Substitutions in a nanobody against a putative TetR family regulator

The target is a putative transcriptional regulator of the TetR family from Nitratireductor.

Target sequence: MRTRDETLHKRRKSEILSAAAKCFAAKGVHQTSMQEICNTAAISAGALYRYFESKEAIIVALADEERAENAELIAHLATADDIVDGMCEAVPEIIAVLGNEQYGRLAIEIGAEATRNPAIAEVFGRNESELRGALVEAWSGDRNVAPSIRRSISKPQCS

Starting nanobody, numbered sequentially along the chain: QVQLVETGGGSVQAGDSLTLSCAASERPLLIRTVGWYRQVPGKEREPVAALEIRLEITNYADSVEGRFTISRDNAKNTMYLRMSSLKPEDTAVYYCAAQRRFLFADGYDYWGQGTQVTVSS

Computed backbone of the complex, before any changes:
């Protein structure tokens, strides 16, 4: 198996996901066609379908990307010597994402689709449950380590 | 507020080597791509090298491929551009940049102030 071919494949998938996210944020999941995604990604329809058979498959892949991002944050917090410092490093990045208007529109449009599609609701619900569970574990572990650390976290002084 | 600071610029002779460093003020999280750009006065910035972190893909401008190497040291929050076989055409202000791992990113989110590289004949 050639490493360059795998790398190109992953890059193409990432480009398709970004194009789809832009389309979904702009006009909604239901109103976006696969052809519009092709046009935005500058690829042929044949090429798109080799990577994703449907809009649902694309949305599931977006959830997988979010899961990977959450895993990076979870690992950062799990390996931080000081949970307060770890959160201070993570919070600005979280705020930058949550404050982005296109991300907010995308989240609304995917949420609307999830009301009609249990498979979509399940994969994003999984992501939220995993992140919440990891944050709870991080706080619980710090209670067992040092009371002063817990006190610092209860009164964060980031920024 | 992640801030990027370039160091290692300077004046050298054609054929020499030079390594640029780009240090981050804080450990950046959720970064997709780190890269180097350069700008000759009166021209637009042009890409030189890029490293997509999770995919581990490097890309180089045709004019520098085989001569320049981008790398990263996670432990020091530092990115490097190793430049060898320098030519007078490589004379420019060099900027490091980082792009957030974000679906709606439209270019690079963090930029350094630039460091001058001058290559004499």
């Amino acid at each position: 198996m050639r490493t360059r071919d795998e790398t190109l494949h992953k890059r193409r998938k990432s480009e398709i996901l970004s194009a789809a996210a832009k389309c979904f944020a702009a006009k909604g999941v239901h109103q976006t066609s696969m052809q519009e995604i092709c046009n935005t990604a500058a690829i042929s329809a044949g090429a798109l379908y080799r990577y994703f058979e449907s809009k649902e498959a694309i949305i599931v892949a977006l959830a997988d990307e979010e899961r990977a991002e959450n895993a990076e944050l979870i690992a950062h917090l799990a390996t931080a010597d000081d949970i307060v410092d770890g959160m201070c490093e993570a919070v600005p990045e979280i705020i930058a994402v949550l404050g982005n208007e296109q991300y907010g529109r995308l989240a609304i449009e995917i949420g609307a689709e999830a009301t009609r599609n249990p498979a979509i609701a399940e994969v994003f619900g999984r992501n939220e449950s995993e992140l919440r569970g990891a944050l709870v574990e991080a706080w619980s572990g710090d209670r067992n380590v040092a009371p002063s650390i817990r006190r610092s976290i209860s009164k964060p002084q980031c920024s | 507020q992640v801030q990027l600071v370039e160091t290692g610029g300077g004046s050298v002779q054609a054929g020499d080597s030079l390594t640029l460093s780009c240090a981050a003020s804080e450990r950046p999280l959720l970064i997709r791509t780190v890269g180097w750009y350069r700008q000759v006065p009166g021209k637009e910035r042009e890409p030189v090298a890029a490293l997509e972190i999770r995919l581990e893909i490097t890309n180089y401008a045709d004019s520098v491929e085989g001569r320049f190497t981008i790398s990263r040291d996670n432990a020091k929050n530092t990115m490097y551009l190793r430049m060898s076989s320098l030519k007078p055409e490589d004379t420019a202000v060099y900027y490091c940049a980082a792009q957030r791992r974000f679906l709606f990113a439209d270019g690079y989110d963090y930029w350094g102030q630039g460091t001058q590289v001058t290559v004499s004949s």

All structures and binding effects described here were predicted by computation, and none was measured.

The first variant was A105L, in CDR3, and predicted affinity rose. Binder Ala105 had made no consistent contact, whereas leucine settled against target Ala21, Gln102, Tyr103 and Leu106. The pose shifted too, moving binder Leu103 away from target Ala21 and onto Tyr103 and Leu106. The longer aliphatic side chain probably filled a largely hydrophobic patch that a methyl group could not reach. This variant became the incumbent, the design on which the next substitutions were made.

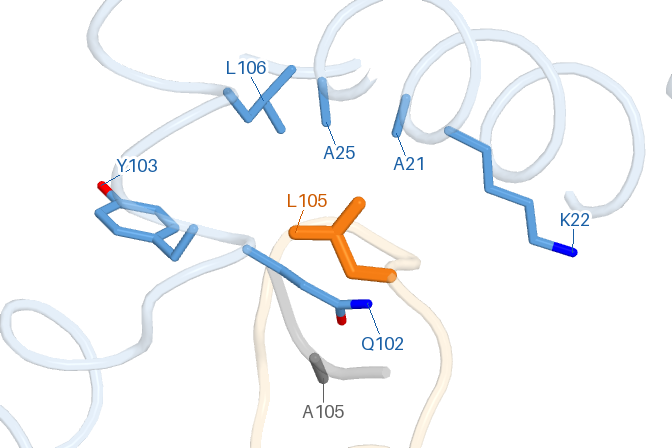
A105L with the old binder laid onto the new pose, showing the old side chain in gray, the new one in orange and target residues including Ala21, Gln102, Tyr103 and Leu106 in blue. The close-ups each come from a single predicted structure, whose polar contacts are dashed; the description keeps to bonds found in a majority of the models.

L29F, R101Y and F104Y together left computed binding about the same. Binder Phe29 kept most of the leucine's neighbours. Tyr101 gave up the arginine's salt bridge to target Glu69 but lay against Glu69 and Glu72, while binder Tyr104 preserved the phenylalanine's contacts and added a hydrogen bond to target Glu65. Small gains and losses may have cancelled, and the incumbent stayed.

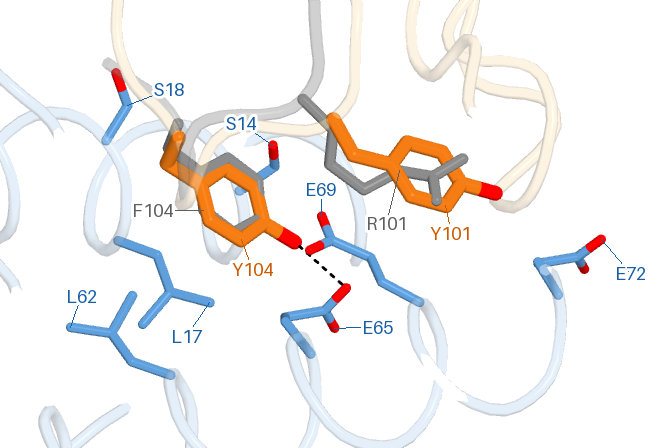
F104Y and R101Y with target Ser14, Leu17, Ser18, Glu65, Glu69 and Glu72.

With E52S, R54S and I57D in CDR2, the nanobody was far less likely to bind, by the model. In the incumbent, Glu52 had hydrogen-bonded to target Ser14, Arg54 had formed a salt bridge with target Glu65, and Ile57 had rested on target Lys10 and Arg11. The variant could not be placed reliably, so there were no new contacts to interpret. Removing several supports at once is a plausible cause.

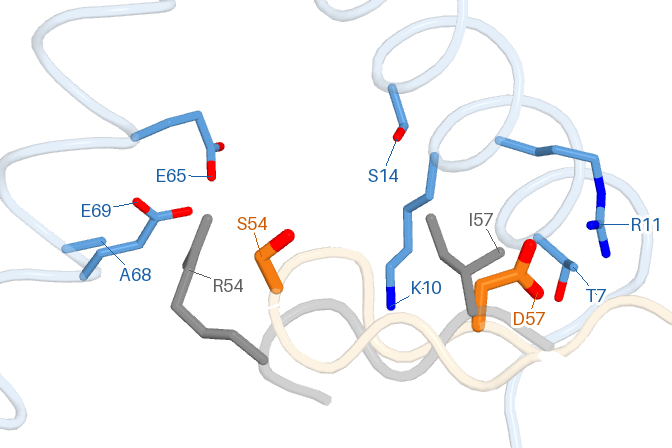
I57D and R54S laid onto the earlier design's pose, near target Lys10, Arg11, Glu65 and Ala68.

Computed binding went down with L30S, N59D and D106E. Serine at binder position 30 lost the leucine's contacts with target Leu73 and Glu93, and neighbouring Leu29 also let go of Leu73. Binder Asp59 turned a hydrogen bond with target Arg11 into a salt bridge, and Glu106 retained the bridge to target Lys22. The lost nonpolar contact in CDR1 seems the likeliest cost. The variant was dropped.

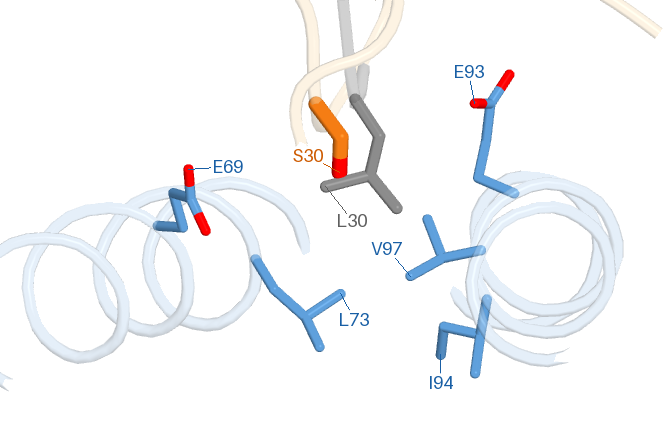
L30S with target Glu69, Leu73, Glu93, Ile94 and Val97.

R101G, F102A and G107V, all in CDR3, made the design more likely to bind, by the model. Binder Gly107 had no stable partner, but valine reached target Val97 and Asn100, with a backbone hydrogen bond to the latter. Binder Ala102 still met target Val97 and now touched Tyr103, while Gly101 gave up the salt bridge to target Glu69 and only grazed it. The new contacts, perhaps helped by a less crowded loop, apparently outweighed that loss and some lost CDR1 contacts. All three substitutions were carried forward.

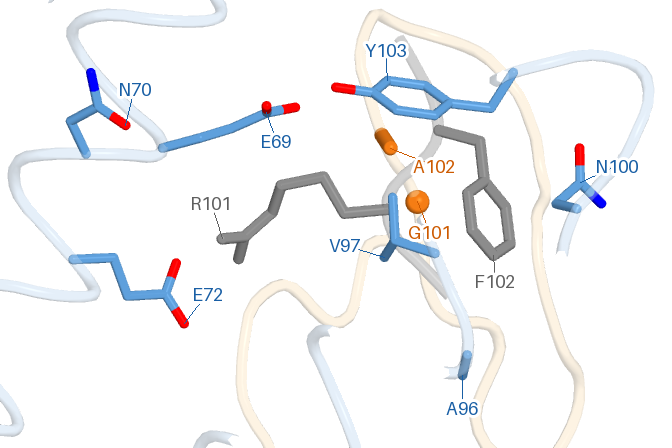
F102A and R101G with target Glu69, Val97, Asn100 and Tyr103.

The combination R32K, E52L and E56Y sent predicted affinity down sharply. Binder Arg32 had only brushed target Ser14 and Glu56 had no lasting contact, but Glu52 had formed a salt bridge with target Arg11 in this incumbent. No dependable pose emerged for the variant, and it was discarded. Both variants that replaced Glu52 behaved this way, which suggests a role for that acid, although neither changed it alone.

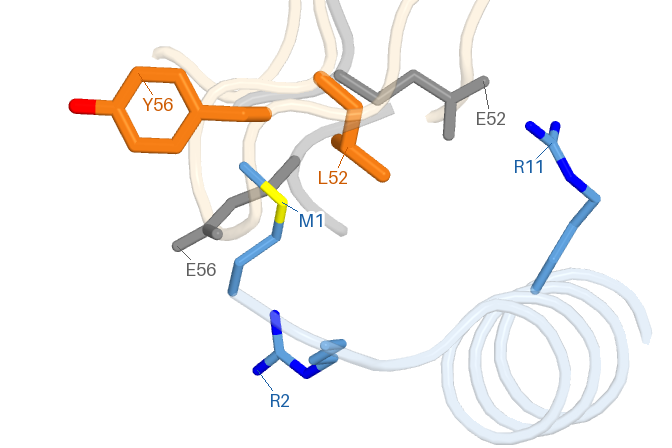
E56Y and E52L laid onto the earlier design's pose, near target Met1, Arg2 and Arg11.

Predicted affinity fell with I57S, L105I and D106M. Binder Ser57 lost the isoleucine's hold on target Thr7 and Arg11. Ile105 stayed on the leucine's patch but no longer reached target Lys22, and Met106, like the aspartate before it, scarcely met target Asn100. The backbone hydrogen bond from binder Phe104 to target Ser18 also disappeared. Less buried surface at 57 and a poorer fit of the beta-branched residue at 105 could both have contributed.

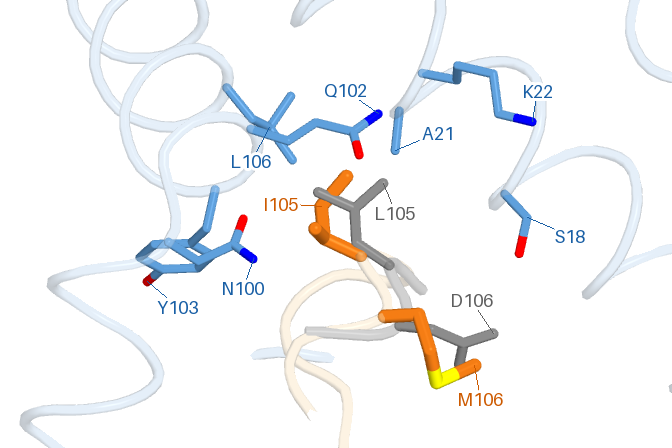
L105I and D106M with target Ala21, Lys22, Asn100, Gln102, Tyr103 and Leu106.

A102F, L105A and V107G restored three starting residues, and computed binding went down. Binder Ala105 and Gly107 made no persistent contacts, giving up the patch around target Tyr103 and the hydrogen bond to target Asn100. In a shifted pose, binder Phe102 found target Leu62, Glu65 and Glu69, which apparently did not compensate. The incumbent was kept.

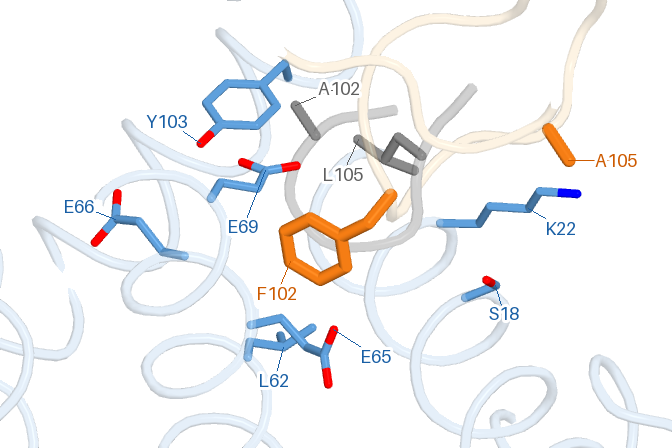
A102F and L105A with target Lys22, Leu62, Glu65, Glu69 and Tyr103.

L30F, R100L and F104G came together, and computed binding went up. Binder Leu30 had lain against target Glu69 and Glu72, whereas phenylalanine covered Glu69, Leu73, Glu93 and Ile94, a more hydrophobic surface that should suit a ring. Binder Leu100 stayed against target Glu93 without the arginine's salt bridge or hydrogen bond. Gly104 shed the ring's contacts, including target Leu62, but kept the backbone hydrogen bond to target Ser18. Binder Leu103 gained target Leu62 and Phe124, possibly because the glycine left it room. The individual contributions could not be separated, and all three substitutions entered the incumbent.

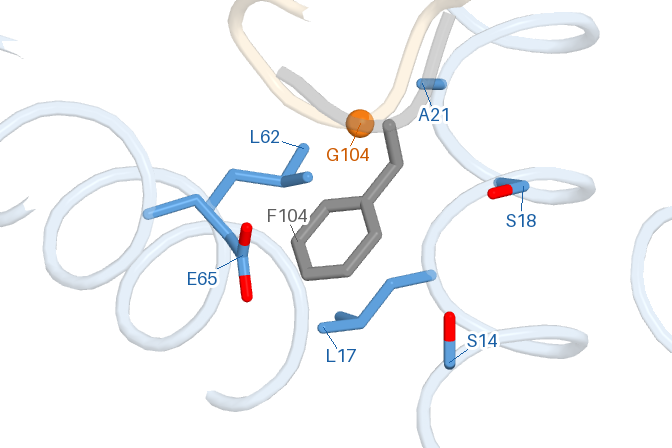
F104G with target Ser14, Leu17, Ser18, Leu62 and Glu65.

A102V alone made no appreciable difference to predicted affinity. Valine kept the alanine's contact with target Tyr103 and added Glu69 and Val97. Contacts elsewhere were traded: binder Phe30, for instance, gained a backbone hydrogen bond to target Glu72 but lost Ile94. Either small side chain seemed acceptable, and alanine remained.

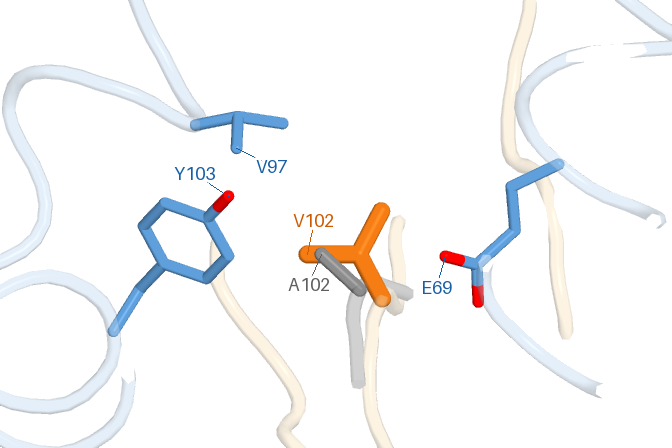
A102V with target Glu69, Val97 and Tyr103.

A variant carrying F30L, L105F and Y108F was much less likely to bind, by the model. Binder Leu30 lost target Glu69 and Leu73 while gaining Val97, and Phe108 lost the tyrosine's contact with target Ala96. Binder Phe105 touched the same residues as leucine had, but Leu103 left target Phe124 and Val107 lost its hydrogen bond to target Asn100. The bulkier ring may have displaced CDR3, though the contacts do not fully explain so large a drop.

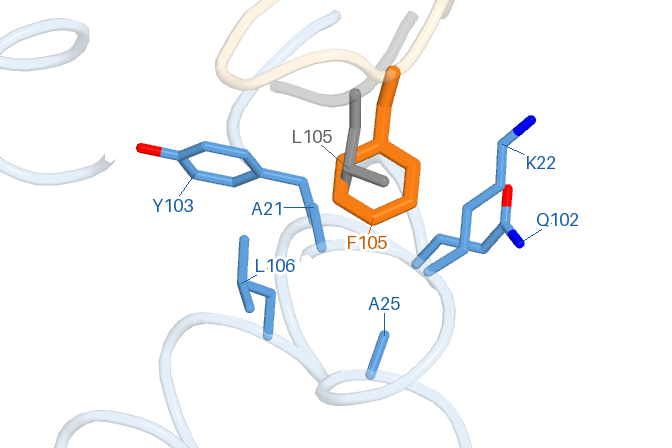
L105F with target Ala21, Lys22, Gln102, Tyr103 and Leu106.

R27N, L103Y and L105S lowered predicted affinity. Binder Asn27 lost the arginine's salt bridge to target Glu72. Binder Leu103 had nestled among target Leu62, Tyr103, Leu106 and Phe124, and its replacement kept only Leu62 of these, lying instead by target Leu17, Ser18 and Glu65. Binder Ser105 met only target Gln102 and Asn100. Both new CDR3 residues made hydrogen bonds, which probably could not repay the lost hydrophobic burial.

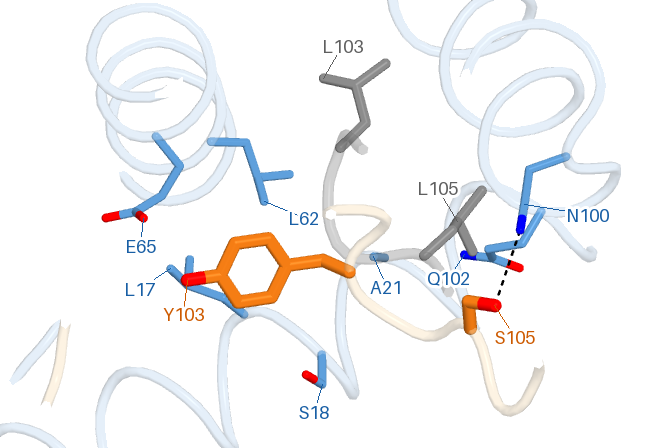
L103Y and L105S with the old binder laid onto the new pose, near target Leu17, Ser18, Leu62, Glu65, Asn100 and Gln102.

With L105Q alone, computed binding went down steeply. Glutamine hydrogen-bonded to target Asn100 and still touched Gln102, but abandoned Ala21, Lys22, Tyr103 and Leu106. Binder Leu103 also lost target Tyr103 and its backbone hydrogen bond to target Glu69. Together with A105L, this was the cleanest evidence that the patch favors a nonpolar side chain of leucine's size. The incumbent kept Leu105.

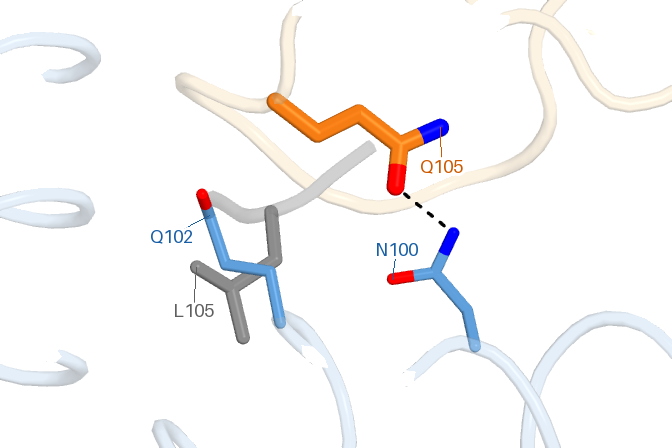
L105Q with the old binder laid onto the new pose, beside target Asn100 and Gln102.

Predicted affinity fell with the single substitution L100F. The ring kept the leucine's contact with target Glu93 and added Ala96, so the contacts do not explain the decline. Leucine was retained.

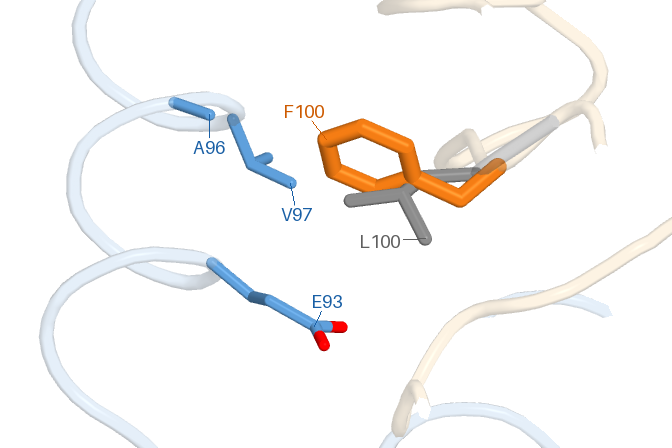
L100F with target Glu93, Ala96 and Val97.

L29H, R54N and Y110R left the nanobody less likely to bind, by the model. Binder His29 stayed against target His76 and Ala90 and added Leu73, but lacked the backbone hydrogen bond to target Glu93. Binder Asn54 lost the salt bridge to target Glu65 and the contact with Ala68. Arg110, despite its complementary charge, did not engage target Glu93 as the tyrosine had, and binder Phe30 slipped off target Glu69 and Leu73. Any of these losses could have mattered, and the incumbent stood.

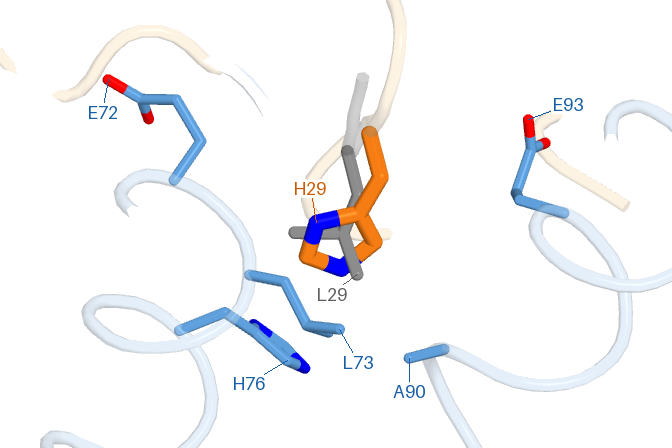
L29H with target Glu72, Leu73, His76, Ala90 and Glu93.

The best design overall carried L30F, R100L, R101G, F102A, F104G, A105L and G107V. Its predicted affinity was far above that of the start, with moderate confidence in the modelled interface.

Final sequence: QVQLVETGGGSVQAGDSLTLSCAASERPLFIRTVGWYRQVPGKEREPVAALEIRLEITNYADSVEGRFTISRDNAKNTMYLRMSSLKPEDTAVYYCAAQLGALGLDVYDYWGQGTQVTVSS

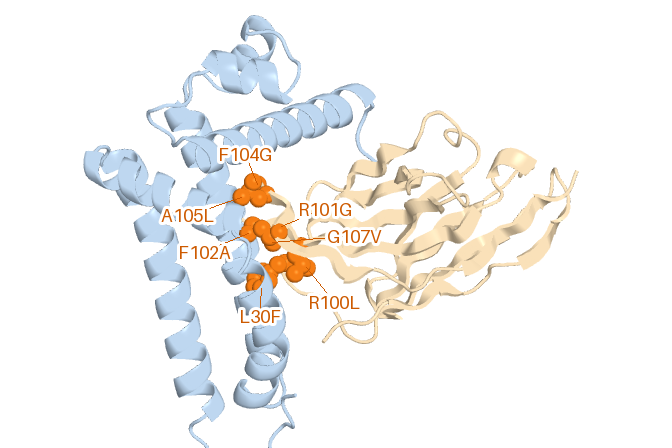
The whole final complex, with the target in pale blue, the binder in pale orange and the side chains that differ from the start as orange spheres.

For this target, the predictions favor a CDR3 built from medium-sized aliphatic side chains and small spacers. The best-supported choice is leucine at binder position 105, against target Ala21, Lys22, Gln102, Tyr103 and Leu106. On evidence from grouped substitutions, they also favor binder Leu103 by target Leu62 and Phe124, binder Val107 by target Val97 and Asn100, and glycines at 101 and 104. Position 102 accepts alanine or valine.

Outside CDR3, the predictions favor a large hydrophobe at binder position 30, facing target Leu73 and Ile94. They also favor keeping binder Glu52, Arg54 opposite target Glu65, and Ile57 along target Thr7, Lys10 and Arg11, although none of these was changed in isolation. They argue against alanine or a polar residue at 105, phenylalanine at 100 and, less certainly, isoleucine or phenylalanine at 105 and tyrosine at 103. Above all, they disfavor trading buried hydrophobic contact for a new hydrogen bond.